# Substitutions in a nanobody against ribosomal protein L7ae

Our target is the 50S ribosomal protein L7ae from Eubacteriales.

Target sequence: MLNKEKAASLLGLAMKAGQVVSGEFSAEKTIRSGKAHLVILSEDASENTRKKFTNMAVWYKVPVTEFLPKADLGRRIGKGERSVAAVTDKNLAEAIKKQLGIQTEA

Starting nanobody, numbered sequentially along its chain: QWQLVESGGGLVQAGGSLRLSCTASGFTISTYLMGWYRQTAGNEREWVAFIDKDGDAYYADSVKGRFTISRDNAKNTVYLQMNSLKPEDTAVYYCAATNRDDYGMSWGQGTPVTVSS

Modelled complex:
Amino acid sequence: MLNKEKAASLLGLAMKAGQVVSGEFSAEKTIRSGKAHLVILSEDASENTRKKFTNMAVWYKVPVTEFLPKADLGRRIGKGERSVAAVTDKNLAEAIKKQLGIQTEA
Amino acid sequence: QWQLVESGGGLVQAGGSLRLSCTASGFTISTYLMGWYRQTAGNEREWVAFIDKDGDAYYADSVKGRFTISRDNAKNTVYLQMNSLKPEDTAVYYCAATNRDDYGMSWGQGTPVTVSS
């Protein structure tokens, strides 16, 4: 069962655990270094941003999902608007994926 | 005044167990995300475990299978049962609370744990 509010809460928890990076430069660096375990694109990310990070996540075999408007994505991690974030803890990434109904095979 | 007070720390031999408690005053924990962090000298605080308002628990890899977080809303208290302790678990352990995501974190003062070999 999908639980978007719990997924958003877990994202905030992950940020408090020091396990979220956000913004295009930080997310790209994190994905390329193999430290990302889940990529979150905002639902209203630009087409260019969405394509870039979807392609990058696929290339680096990192799960990617669209979740939350920019404003809400930013708010949940204590930032301004954000189009992209990456979760760097495997267990918290799995917990978020579970709440969003996302399979963990990547 | 909102406060979190940790207790139960001390000196224990490797392989032993300790149970940490964190009692809240000035607010009720029933709707809060509660957690434990730890810190060694010269390092940043490291996440250990979280428990949400529904009782679902999440653990860092380094403690999974050895530590158990639990909550007792009636006592306004969160526990961390630490089993099979290792010297690398030596740290000051901090209780934390956060509500409704994205609102700040409240911290306790910490309780030191030393695991001797």
């Amino acid at each position: 069962m999908l639980n978007k509010e719990k997924a958003a809460s877990l994202l905030g928890l992950a940020m408090k655990a020091g396990q979220v990076v956000s913004g295009e430069f930080s997310a790209e660096k994190t994905i390329r270094s193999g430290k990302a375990h889940l990529v979150i694109l905002s639902e209203d990310a630009s087409e260019n941003t969405r394509k870039k990070f979807t392609n990058m996540a696929v290339w680096y075999k990192v799960p990617v999902t669209e979740f939350l408007p920019k404003a809400d994505l930013g708010r949940r991690i204590g930032k301004g608007e954000r189009s992209v974030a990456a979760v760097t803890d495997k267990n918290l990434a799995e917990a978020i994926k579970k709440q969003l109904g996302i399979q963990t095979e990547a | 005044q909102w406060q979190l007070v940790e207790s139960g720390g001390g000196l224990v031999q490797a392989g032993g167990s300790l149970r940490l408690s964190c009692t809240a005053s000035g607010f009720t924990i029933s709707t809060y995300l509660m957690g434990w962090y730890r810190q060694t000298a010269g390092n940043e605080r490291e996440w250990v475990a979280f428990i949400d308002k529904d009782g679902d628990a999440y653990y860092a890899d380094s403690v999974k299978g050895r530590f158990t977080i639990s909550r007792d809303n009636a006592k306004n208290t969160v526990y961390l049962q630490m089993n099979s302790l290792k010297p690398e678990d030596t740290a000051v352990y901090y209780c934390a609370a956060t509500n409704r995501d994205d609102y700040g974190m409240s911290w306790g003062q910490g309780t030191p744990v030393t695991v001797s070999s």

Every structure and outcome here is computed, and none comes from a measurement.

## 1. Y59S and T98Y

We begin with two nanobody substitutions, Y59S in CDR2 and T98Y in CDR3, and predicted binding is much weaker. In the starting design, the backbone of Y59 hydrogen-bonds to the target's N91, while T98 just grazes the target's K16. The variant cannot be placed reliably on the target, so we have no new contacts to read and cannot divide the blame. The starting design remains the running best.

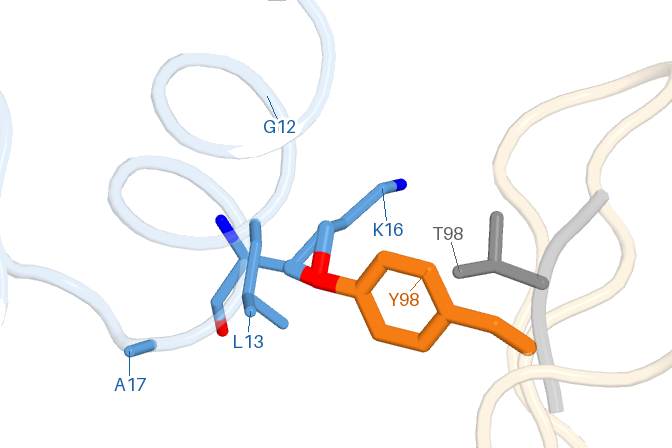
T98Y is shown with the old side chain in gray, the new one in orange, and target residues G12, L13, K16 and A17 in blue. These views use one predicted model apiece and draw its polar contacts as dashes; some don't hold up in repeat predictions, and the text doesn't count them.

## 2. Y59R

Now take Y59R alone, which comes out behind in the prediction. Arginine has the same backbone as tyrosine and could in principle keep the hydrogen bond to the target's N91, yet no dependable binding mode emerges. Perhaps the tyrosine ring helps hold this stretch of CDR2 in position.

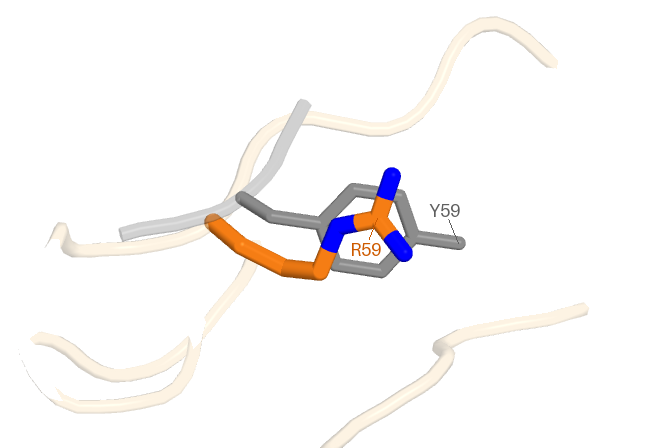
Y59R is shown with no target residue near enough to draw.

## 3. T98Q and D102Y

Together, T98Q and D102Y are expected to reduce affinity sharply. Both original residues sit in CDR3 and only brush the target's K16, and with their replacements the docking becomes uncertain. We have added bulk and removed a negative charge near a lysine. Either could hurt, and this variant does not separate them.

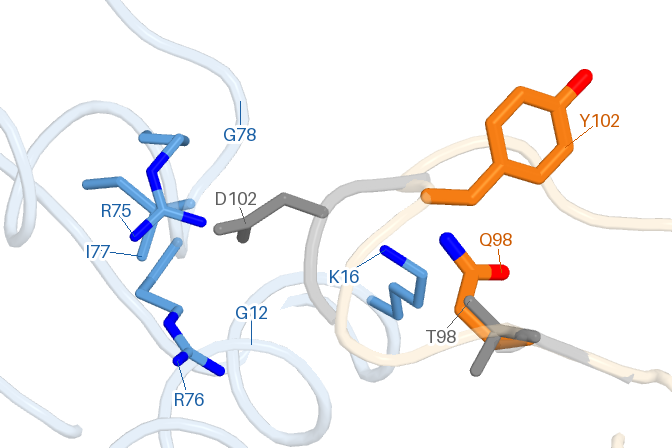
T98Q and D102Y are laid onto the earlier design's pose, near target residues including K16, R75, R76 and G78.

## 4. F50L and D101G

With F50L in CDR2 and D101G in CDR3, the variant falls far behind in the prediction. F50 rests against the target's L13, whereas D101 has no consistent partner. Leucine gives up a broad aromatic face and glycine may loosen the loop, but without a trustworthy model of the new complex, both remain guesses.

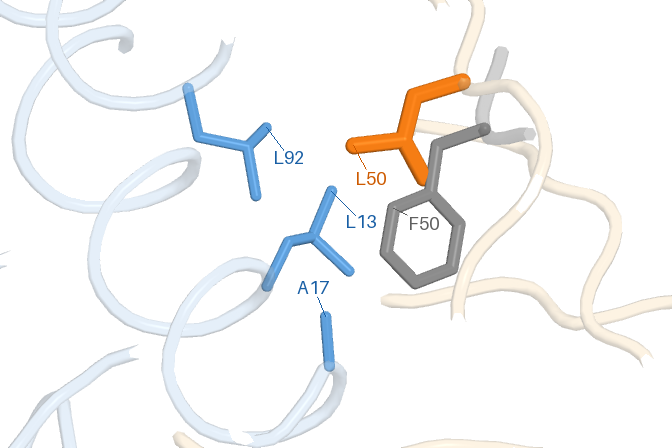
F50L appears with target residues L13, A17 and L92.

## 5. D54S

D54S, in CDR2, leaves predicted binding about the same. The aspartate makes only glancing contact with the target's K6, and the serine makes no lasting contact at all. In this setting the charge seems to contribute little. We keep the starting design.

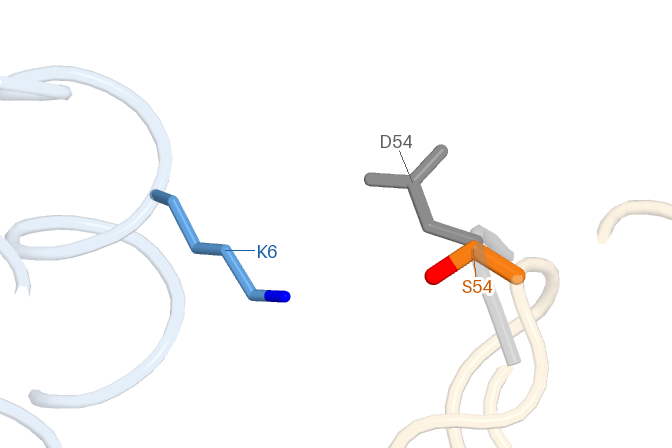
D54S is seen beside the target's K6.

## 6. D101S

What about D101S by itself? Predicted binding is much weaker. This CDR3 aspartate has no regular contact with the target, yet with serine there the nanobody has no well-defined placement. The contacts do not explain that result, although one possibility is that the aspartate supports the shape of the loop.

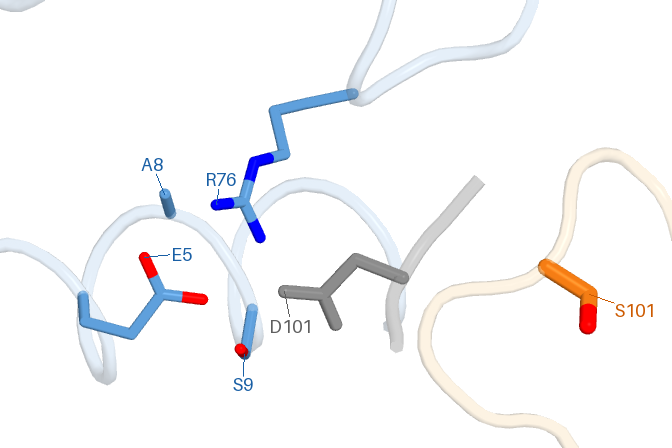
D101S is overlaid on the earlier design's pose, with target residues E5, A8, S9 and R76.

## 7. D52N

The CDR2 substitution D52N is expected to reduce affinity greatly. D52 forms a salt bridge with the target's K6. Asparagine is nearly the same size but neutral, and it leaves the binding geometry unresolved. Lost charge is a tempting explanation, but the amide also puts a hydrogen-bond donor where an acceptor was, so the trouble may be particular to asparagine.

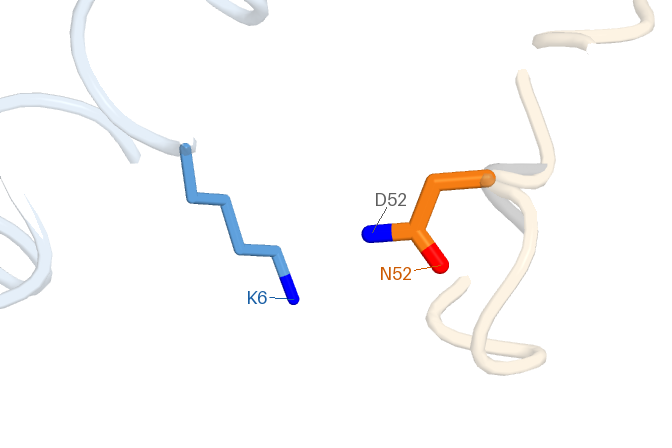
D52N is placed on the earlier design's pose, next to the target's K6.

## 8. D101E

Back in CDR3, D101E comes out behind in the prediction. Again we replace a residue with no firm target partner and get an unreliable complex. Glutamate costs less than serine does, which suggests that the negative charge helps and that the shorter reach of aspartate matters too.

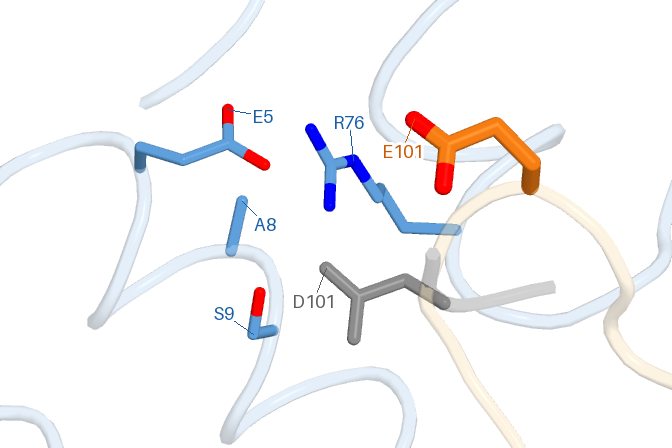
D101E is superimposed on the earlier design's pose, with target residues E5, A8, S9 and R76.

## 9. L33Y

We move to CDR1 with L33Y, and predicted binding is stronger. Leucine lies against L13 on a target helix, and tyrosine keeps that same partner. The ring may cover this hydrophobic side chain more fully, although the contacts alone do not establish why it does better. We carry L33Y forward in the new running best.

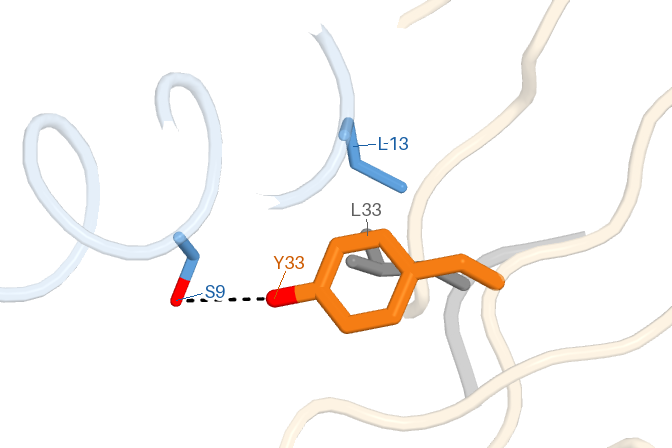
L33Y is drawn with target residues S9 and L13.

## 10. T98K

On that background, T98K puts the variant far behind in the prediction. In the running best, T98 of CDR3 both hydrogen-bonds to the target's K16 and nestles against it. With lysine, we get no credible arrangement of the two proteins. A long, positive side chain is probably a poor replacement for a small hydroxyl-bearing one right beside another lysine.

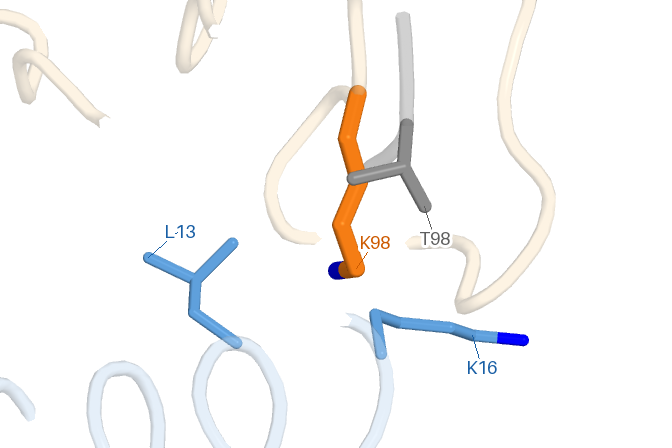
T98K is shown near target residues L13 and K16.

## 11. R100D and M105W

Pairing R100D with M105W, both in CDR3, has little effect on expected affinity. R100 forms a salt bridge with the target's E5 but sits near the target's positive R76. Aspartate reverses that bargain, pairing with R76 while lying near the negative E5, and it adds a hydrogen bond to the target's S9.

M105 leans on the target's K16. Tryptophan does too, while also reaching the target's L13 and hydrogen-bonding to the K16 backbone. Elsewhere, the nanobody's F50, D54 and D102 gain contacts with the target's L92, K6 and K16, respectively. Notice that a busier interface need not be a better one. Neither substitution is kept from this variant.

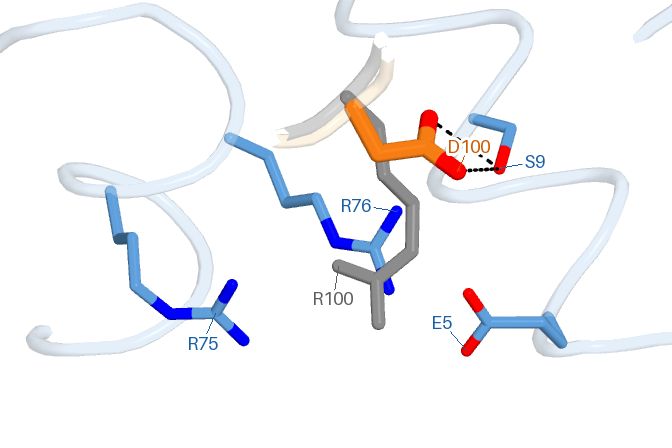
R100D appears among target residues E5, S9, R75 and R76.

## 12. Y58W

With Y58W in CDR2, predicted binding is far weaker. Y58 fits against a hydrophobic patch formed by the target's L10, L92 and A95. In the variant, the nanobody docks differently, and the tryptophan meets the target's K51, K52 and N55 instead. I would infer that the original site suits a single ring and has too little room for an indole.

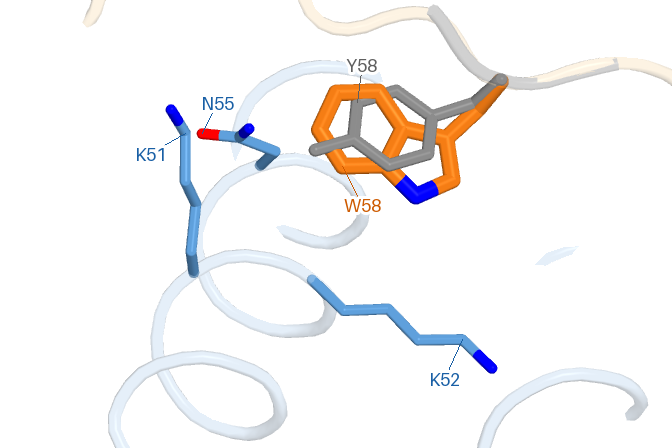
Y58W is shown with the old binder laid onto the new pose, beside target residues K51, K52 and N55.

## 13. Y33W and Y59K

Combining Y33W in CDR1 with Y59K in CDR2 is expected to reduce affinity. Tryptophan keeps the contact with the target's L13 and extends to its S9, but K59 lacks the backbone hydrogen bond to the target's N91. The nanobody shifts, taking F50 away from the target's A17 and breaking the salt bridge between framework D61 and the target's K90.

Every variant that replaces Y59 has fared worse, which makes the lysine a suspect, though we cannot clear the tryptophan.

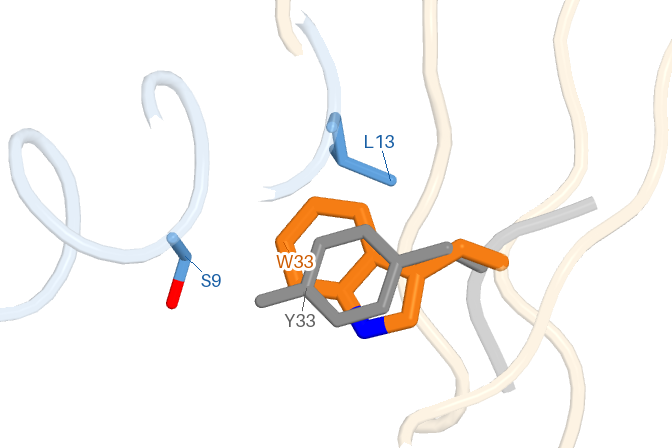
Y33W is pictured with target residues S9 and L13.

## 14. D52A and R100D

Next we combine D52A in CDR2 with R100D in CDR3, and the variant comes out ahead in the prediction. Alanine gives up the salt bridge to the target's K6, and the nanobody's D54 picks one up. D100 trades arginine's salt bridge with the target's E5 for a hydrogen bond and close contact with the target's S9. That removes a positive charge near the target's R76, while placing a negative one near E5.

Further along CDR3, D102 gains a backbone hydrogen bond to the target's K16, and Y103 settles against the target's G78. Framework D61 loses its bridge to the target's K90.

So a charge at position 52 is dispensable here, despite what we saw with D52N. Neither substitution is tested alone, so the credit belongs to the pair, and both enter the running best.

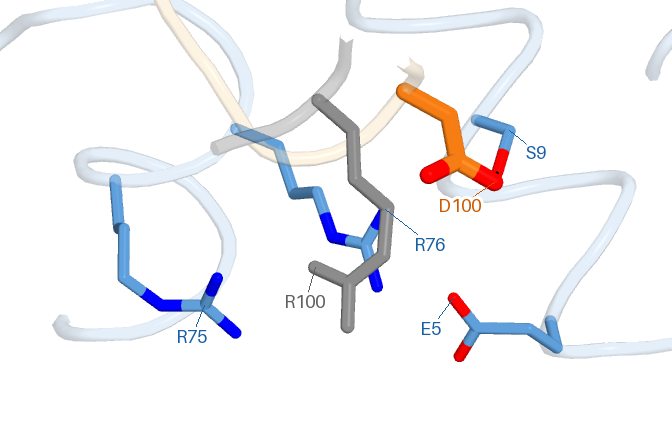
R100D is viewed alongside target residues E5, S9, R75 and R76.

## 15. D54W

D54W, in CDR2, is expected to enhance affinity. The aspartate now has a salt bridge with the target's K6, and tryptophan exchanges it for contact along the target helix at K6, S9 and L10. The nanobody's D56 also loses its bridge to K6, while framework Y37 gains contact with the target's A17 and D100 pairs with the target's R76.

Why might that trade pay? Exposed salt bridges compete with water, whereas an indole can bury leucine and the hydrocarbon stem of lysine. Serine, which changed little here earlier, offers no such surface. D54W joins the running best.

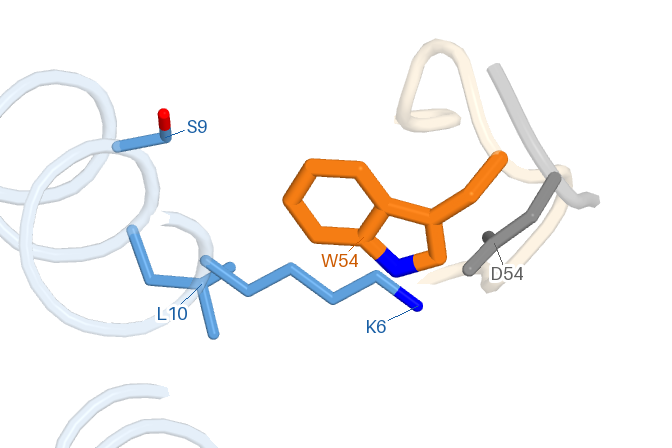
D54W is displayed with target residues K6, S9 and L10.

## 16. Y33Q

Y33Q, in CDR1, comes out about level in the prediction. In the running best, Y33 touches the target's L13 and hydrogen-bonds to its S9. Glutamine keeps only the L13 contact. Meanwhile D100 gains close contact with S9, and Y37 loses touch with the target's A17. Apparently neither the ring nor its hydrogen bond is essential on this background. We retain Y33.

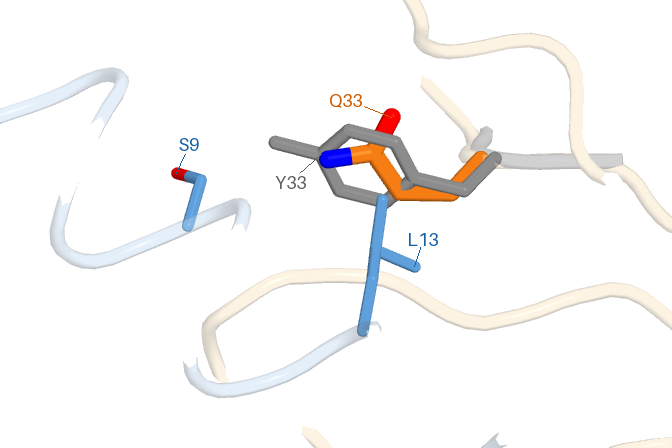
Y33Q is shown next to target residues S9 and L13.

## 17. Y103H

Predicted binding is essentially unchanged by Y103H in CDR3. Both rings lie against G78 in a target loop, although the variant loses the contact between the nanobody's Y37 and the target's A17. Glycine leaves its backbone exposed, and either flat ring seems able to cover it. The running best keeps its tyrosine.

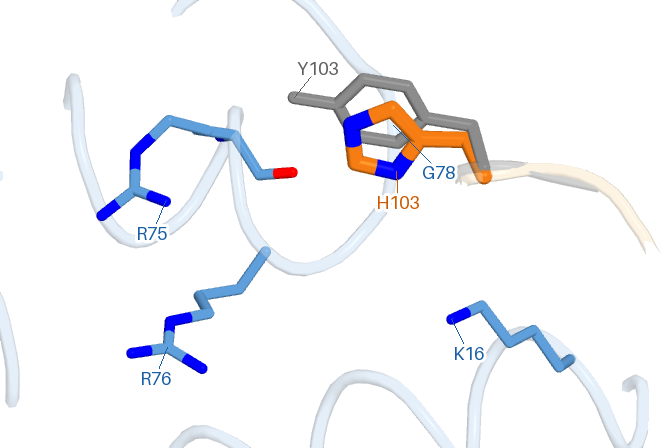
Y103H is drawn among target residues K16, R75, R76 and G78.

## 18. T98Y

On its own, T98Y makes predicted binding weaker. Tyrosine contacts the target's L13 and K16 but lacks threonine's hydrogen bond to K16. Its CDR3 neighbors N99 and D102 also lose their backbone hydrogen bonds to that lysine, though Y103 gains one, and Y37 separates from the target's A17. Bulk here probably disturbs the way the loop surrounds K16, a reading that also fits the glutamine and lysine variants.

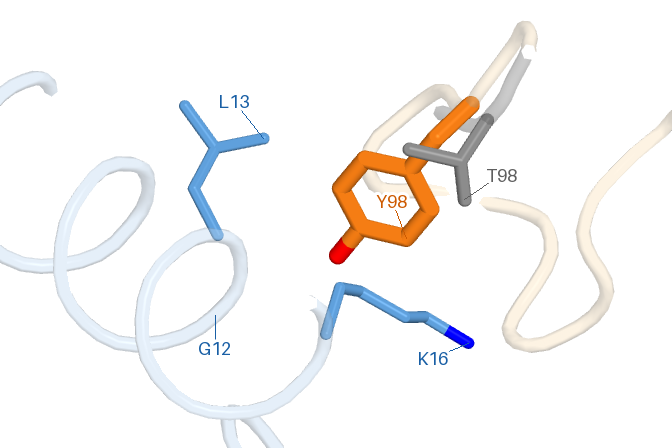
T98Y is seen with target residues G12, L13 and K16.

## The best design and what the target wants

The best design overall is variant 15, which carries L33Y, D52A, D54W and R100D. Its predicted binding is much stronger than that of the starting design, and its interface is modelled with confidence.

Final sequence: QWQLVESGGGLVQAGGSLRLSCTASGFTISTYYMGWYRQTAGNEREWVAFIAKWGDAYYADSVKGRFTISRDNAKNTVYLQMNSLKPEDTAVYYCAATNDDDYGMSWGQGTPVTVSS

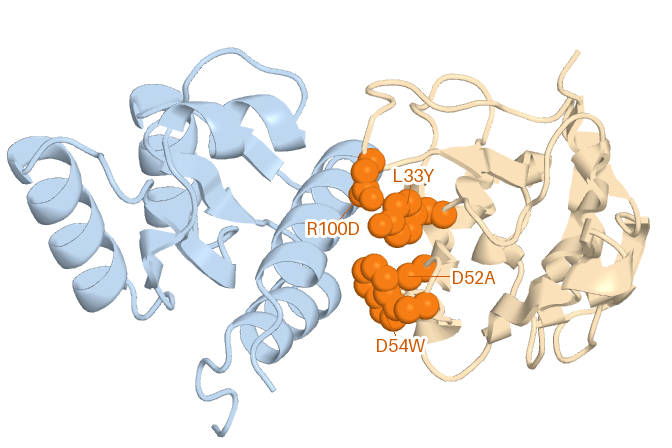
The whole final complex has the target in pale blue, the nanobody in pale orange, and the side chains that differ from the start as orange spheres.

So what should you take away? The predictions favor aromatic coverage of the target's helices. The nanobody's W54 covers the target's K6, S9 and L10, and its Y58 covers L10, L92 and A95. Its Y33 and F50 meet the target's L13, while framework Y37 and W47 meet the target's A17. There is some latitude, since glutamine serves about as well at nanobody position 33, as does histidine at 103.

Around the target's K16, the predictions favor a small hydrogen-bonding threonine at nanobody position 98, with backbone hydrogen bonds from N99 and D102 and nonpolar contact from M105. Aspartate is preferred at 101 even without a direct partner, and D100, adopted together with A52, engages the target's S9 and R76. The nanobody's Y59 backbone, D61 and K64 all hydrogen-bond to the target's N91.

As for what to avoid in the nanobody, the predictions argue against bulky or positive residues at 98, tryptophan at 58, asparagine at 52, and replacing Y59 or D101. They favor added nonpolar surface where there is room for it, with the polar network around the target's K16 left intact.